# Changing a nanobody against a DUF4268 domain-containing protein

The target was a DUF4268 domain-containing protein from Erysipelotrichales.

Target sequence: MKIDLRDIFPNETTDFTPWLAKNNLIPDIAKTLNIFDNPISLFKTEATIGEYRIDMIYKEKEGEGGLIVENQYENSDSKHLGQVLIYSQLTNISNILWICESVKIEHRRVSDMLKTTSIIPIAIEFHQIDEGYIMNVHAYKKDTPSIISYKLDKDLKVEYRKI

Starting nanobody, numbered sequentially along the chain: QVQLQESGGGSVQAGGSLTLSCAASGYTISGKTIGWFRQAPGKENEGVAAIKLNIGLTTYADSVKGRFTISRDNAKDTVYLRMNSLKPEDTAIYYCASSNLLTLEPEDYDYWGQGTQVTVSS

The predicted pose of the binder on its target:
Amino acid sequence: MKIDLRDIFPNETTDFTPWLAKNNLIPDIAKTLNIFDNPISLFKTEATIGEYRIDMIYKEKEGEGGLIVENQYENSDSKHLGQVLIYSQLTNISNILWICESVKIEHRRVSDMLKTTSIIPIAIEFHQIDEGYIMNVHAYKKDTPSIISYKLDKDLKVEYRKI
Amino acid sequence: QVQLQESGGGSVQAGGSLTLSCAASGYTISGKTIGWFRQAPGKENEGVAAIKLNIGLTTYADSVKGRFTISRDNAKDTVYLRMNSLKPEDTAIYYCASSNLLTLEPEDYDYWGQGTQVTVSS
């Protein structure tokens, strides 16, 4: 049974983003999507950059690469697409995971056309099962869209990744 | 090797003005953020102002807004901090530093200058 993200994580900032960080999910997603040659680790959450707040910043452990992760409890929209492009300019980070409730085709197509900034739109879906949850990560990487599936126990701990 | 060199510090009466300079040597700072930081005796290092050099966007601590102005020259190898309406509370060692991030958090900065003293007497 599909579940609203808000039923599991009532607040994005205090519930969802900390849960992503605690379970090391972003590094695993980035590795699966071949974004970097080296592992990444969390650098900051809720980072104040200029007059903006960026949800999460990751950095490559043995490299100069960085990854911005922006979470929103809404369908993709043009305002947030513009915001993540600004974030890239203010940080010199060119890789972005843009996590939305759903991703509209026009925003996927715009993300695909960018040459110097890599935005990967992501939609996350939870399904309740008898022994916990299935989390499906729909990643719209240019030319190689994929679904990454995780089995979670009743306490929302990752048990294993399904191919 | 990267070196940042501050200059322009000194003593001034309250209400006065002073301009600090930050010059880079050893590499071009184009595309970086240059930030000014200060540390008063017994206090933590705090961000004052920063500028993202390639686009000219600035950010300021609330305590200096309207009094301090950060700017760059056309070559983008020198950054200035013009400090007006100085108060005794502005007395500190001032440092410039560089980062990729437009931020006022000292831990986000990679390279630091040696510091220049600013003293504001009442």

All structures and outcomes here were computed, not measured in experiments.

## Round 1: G to T at position 31

The nanobody's G31, in CDR1, hydrogen-bonded through its backbone to target N92. With threonine there, the predicted binding verdict was favorable, and the change entered the running best.

T31 kept that bond and added no contact. Threonine is less flexible than glycine, so it may have steadied the loop.

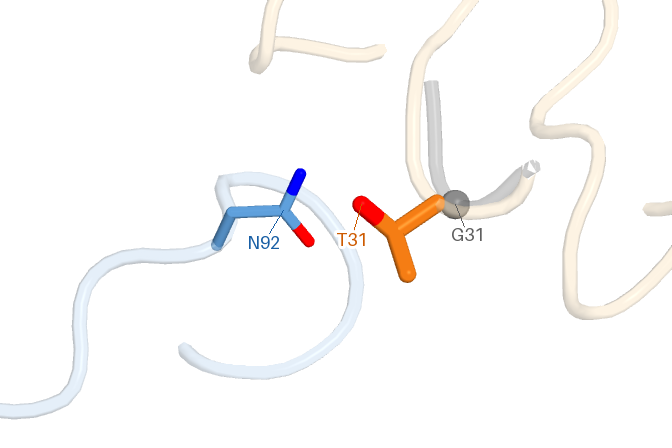
G to T at position 31, with the old residue gray, the new one orange and target N92 blue. Each close-up shows one of several predicted models, with close polar atoms joined by dashes; the discussion ignores those that don't recur across predictions.

## Round 2: D to E at position 108

In CDR3, D108 lay against target F43 and K44 and formed a salt bridge with the lysine. Engineered into the running best, glutamate sharply loosened predicted binding.

No reliable bound arrangement emerged. The charge was unchanged, so the extra methylene may have misplaced the carboxylate.

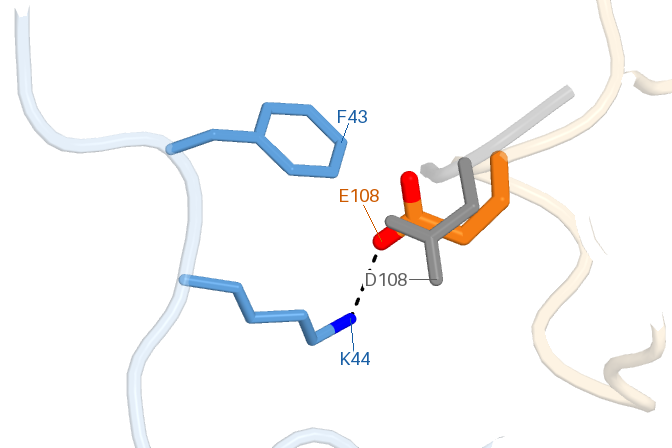
D to E at position 108, beside target F43 and K44.

## Round 3: L to W at position 101

L101, in CDR3, rested against target I49 and T91. Grafting tryptophan onto the running best loosened its modelled grip.

W101 kept those partners and also reached target F43, K44, I57 and I93. The bulky ring probably fitted awkwardly despite touching more of the surface.

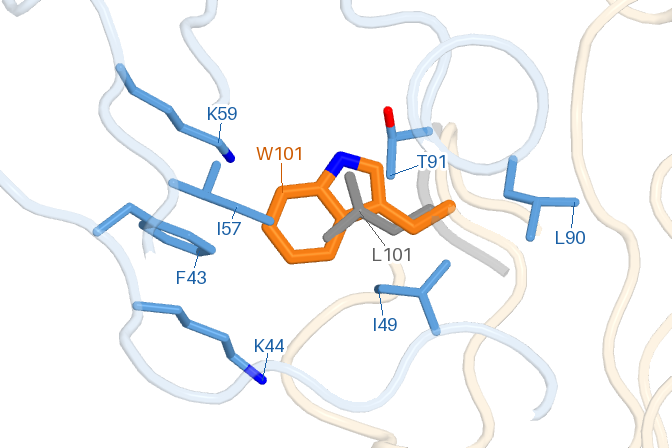
L to W at position 101, with target residues including F43, I49 and T91.

## Round 4: T to S at position 28

T28, in CDR1, had no lasting contact with the target. For serine, the computed verdict was about neutral, and threonine stayed.

S28 was similarly unengaged, which probably explained the tolerance. Elsewhere, binder L57 settled against target L90 without evident benefit.

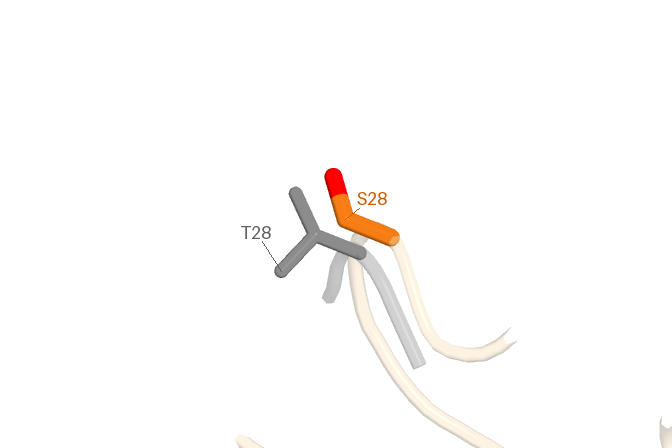
T to S at position 28, with no target residue near enough to draw.

## Round 5: L to T at position 101

Threonine replaced the leucine lying against target I49 and T91. Built into the running best, it greatly weakened predicted binding.

The variant could not be placed with confidence. Shorter and more polar, threonine likely could not supply leucine's hydrophobic contact.

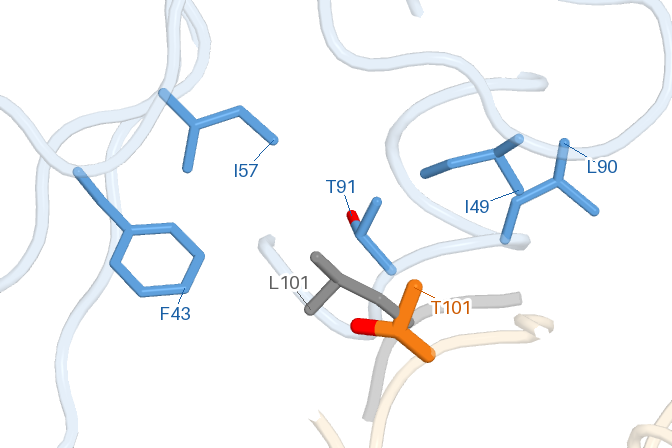
L to T at position 101, with target residues including I49 and T91.

## Round 6: T to Y at position 103

T103, in CDR3, only grazed target T48 and I49. Grafting in tyrosine loosened the predicted grip severely.

The resulting complex was too uncertain to read. A lightly engaged position can still be cramped, and this one may have lacked room for a ring.

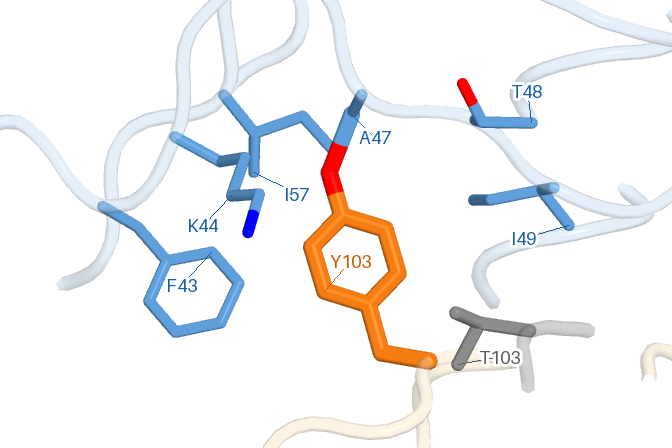
T to Y at position 103, with target residues including T48 and I49.

## Round 7: D to F at position 108

Phenylalanine replaced the aspartate that touched target F43 and paired with target K44. The predicted verdict was unfavorable.

F108 touched both residues but lost the salt bridge. Binder E105 formed its own with K44, and binder T103 hydrogen-bonded to the backbone of target T48, apparently without compensating. Together with the glutamate result, this suggested that both aspartate's length and its charge mattered.

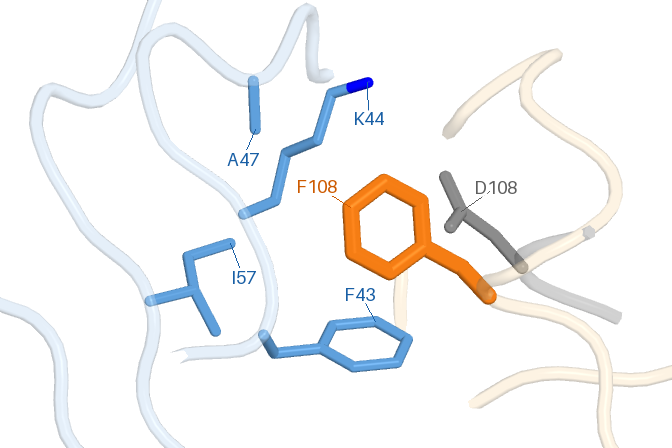
D to F at position 108, near target F43, K44, A47 and I57.

## Round 8: L to K at position 101

Lysine took the place of the leucine contacting target I49 and T91. In the running best, it made computed binding far weaker.

No dependable pose was found. Burying a charge against a largely nonpolar patch was probably too costly.

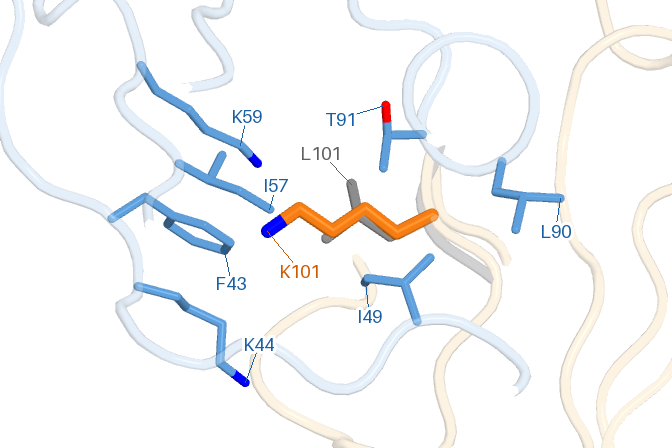
L to K at position 101, overlaid on the earlier pose near target I49 and T91.

## Round 9: K to R at position 52

K52, in CDR2, hydrogen-bonded to target N92 and the backbone of target Q89, and leaned on target L90. Swapping in arginine greatly loosened the modelled grip.

Its contacts could not be assigned reliably. Arginine kept the charge, but its broad guanidinium group may not have fitted where lysine's compact amine did.

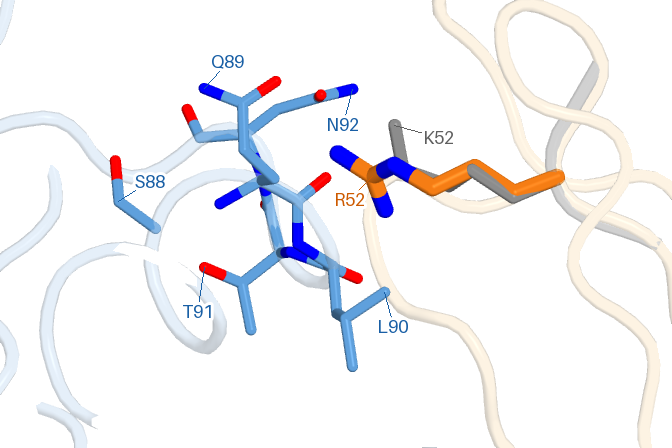
K to R at position 52, overlaid on the earlier pose near target Q89, L90 and N92.

## Round 10: L to R at position 102

L102, in CDR3, nestled against target G50 and L90, joined to both by backbone-to-backbone hydrogen bonds. For arginine, the predicted verdict was strongly unfavorable.

The binding geometry became uncertain. A long, charged side chain may have prevented the close approach that backbone pairing requires.

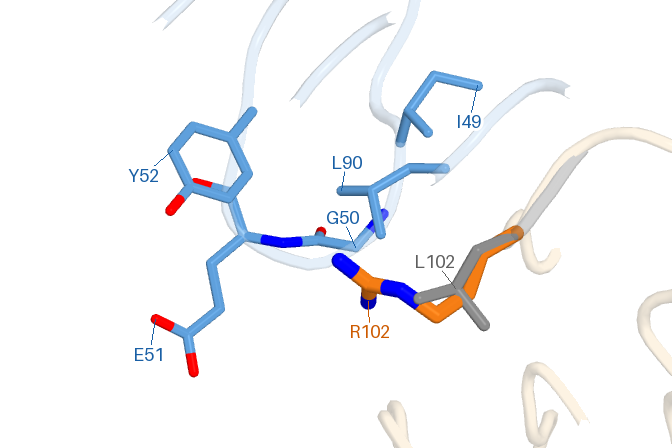
L to R at position 102, overlaid on the earlier pose near target G50 and L90.

## Round 11: N to R at position 100

N100, in CDR3, touched and hydrogen-bonded to target N92. Engineered into the running best, arginine weakened predicted binding drastically.

No trustworthy complex resulted. Binder T31 and K52 also converged on N92, so a larger residue could have crowded this polar network.

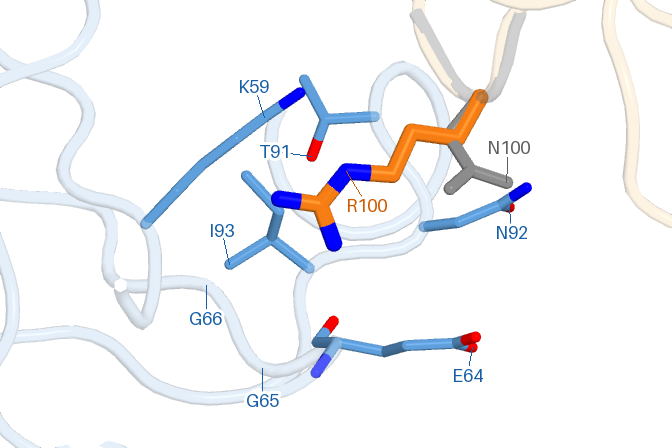
N to R at position 100, overlaid on the earlier pose near target T91, N92 and I93.

## Round 12: L to V at position 57

The binder's L57, in CDR2, only brushed target L90. Grafting valine onto the running best improved its predicted grip, and the change was carried forward alongside T31.

V57 sat against L90, and binder T59 gained contact with target G50. The shorter side chain may have let this stretch of CDR2 settle closer.

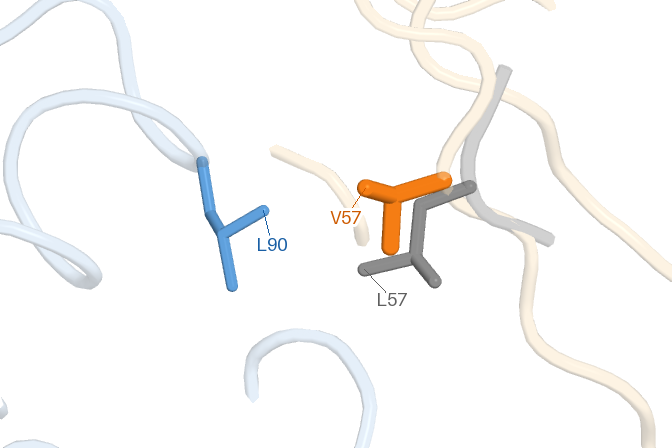
L to V at position 57, beside target L90.

## Round 13: L to I at position 101

The leucine touching target I49 and T91 was exchanged for its isomer, isoleucine. The computed binding verdict was unfavorable.

I101 retained both partners and added target F43. With size and hydrophobicity nearly unchanged, the position of the branch was the likely problem.

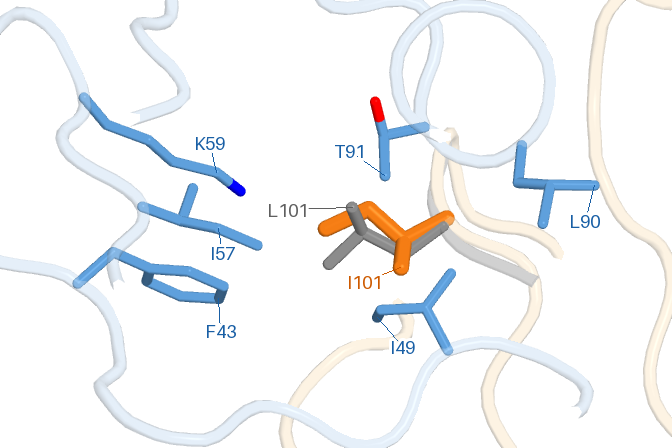
L to I at position 101, with target residues including F43, I49 and T91.

## Round 14: T to L at position 59

T59, in CDR2, now rested on target G50. Built into the running best, leucine roughly preserved predicted binding and was not adopted.

L59 still met G50, while binder D108 lost contact with target F43. The contact with G50 apparently did not need threonine's hydroxyl.

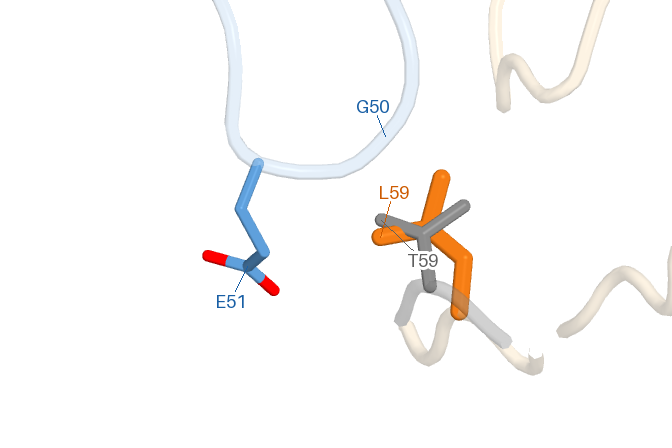
T to L at position 59, beside target G50 and E51.

## Round 15: L to Q at position 102

Glutamine replaced the leucine that lay against target G50 and L90 and bonded to their backbones. This graft loosened the running best's modelled grip.

Q102 kept the backbone bonds and the L90 contact but no longer pressed against G50. Binder K52 gained contact with target Q89, but binder E107 lost its salt bridge to target K44, and binder D108 its contact with target F43. As with arginine, a polar side chain seemed to seat the loop less well.

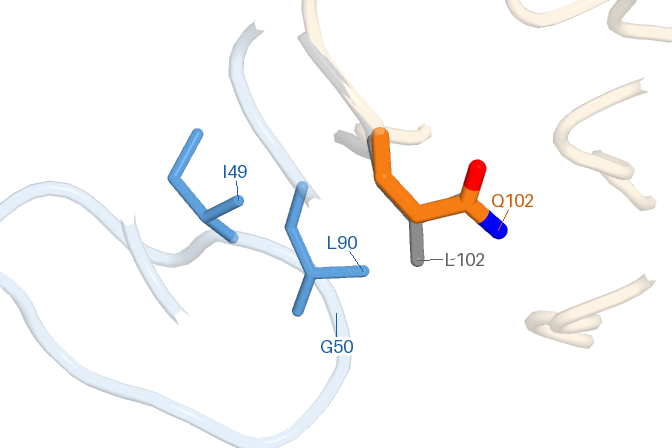
L to Q at position 102, near target I49, G50 and L90.

## Round 16: I to T at position 55

I55, in CDR2, leaned against target Q89. For threonine, the predicted verdict was heavily unfavorable.

The nanobody had no convincing placement. Losing nonpolar surface against Q89 may have contributed, though that contact alone hardly explained so large a drop.

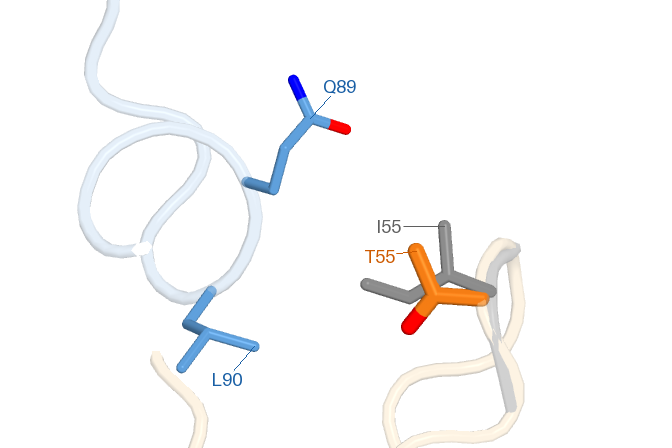
I to T at position 55, overlaid on the earlier pose beside target Q89 and L90.

## Round 17: K to Y at position 52

Tyrosine replaced the lysine that engaged target Q89, L90 and N92. Engineered into the running best, it sharply reduced expected binding.

The bound structure was unresolved. Like arginine, the rigid ring probably could not reproduce the hydrogen bonds made by lysine's slender, flexible chain.

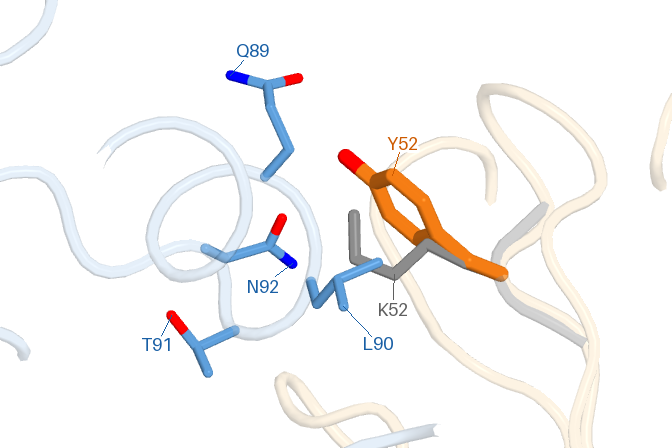
K to Y at position 52, overlaid on the earlier pose near target Q89, L90, T91 and N92.

## The final design

The overall best combined G to T at position 31 with L to V at position 57. Its predicted binding was far better than the starting nanobody's, and its interface was modelled with moderate confidence.

Final sequence: QVQLQESGGGSVQAGGSLTLSCAASGYTISTKTIGWFRQAPGKENEGVAAIKLNIGVTTYADSVKGRFTISRDNAKDTVYLRMNSLKPEDTAIYYCASSNLLTLEPEDYDYWGQGTQVTVSS

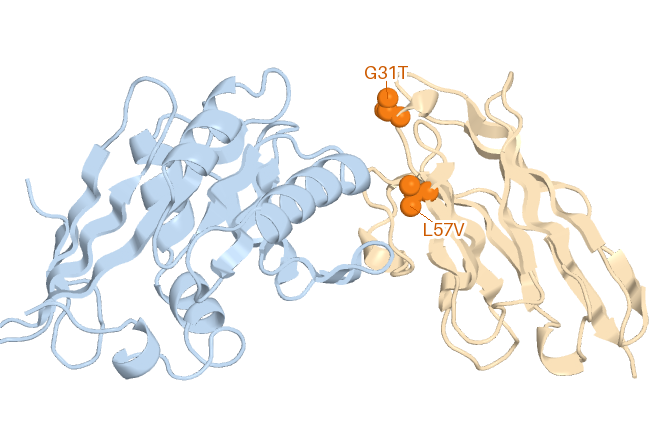
The final complex, with the target pale blue, the binder pale orange and the changed side chains at positions 31 and 57 as orange spheres.

## What this target wants from a binder

The predictions favored a CDR3 built around leucines: L101 against target I49 and T91, and L102 against target G50 and L90, with its backbone bonded to both. Larger, polar, charged and even differently branched replacements did worse at 101, as did polar or charged ones at 102.

Around this core, they favored keeping binder K52 and N100 hydrogen-bonded to target N92, with threonine preferred to glycine at 31. The binder's acidic E107 and D108 paired with target K44, although only position 108 was varied. In CDR2, nonpolar side chains were preferred, isoleucine at 55 against target Q89 and compact valine at 57 against target L90. Positions 28 and 59 tolerated the changes tried.

The predictions argued against tyrosine at 52 or 103 and arginine at 52, 100 or 102. They also gave reason to distrust a swap merely because it kept a charge or added contacts, since side-chain shape appeared to matter as much as chemical class.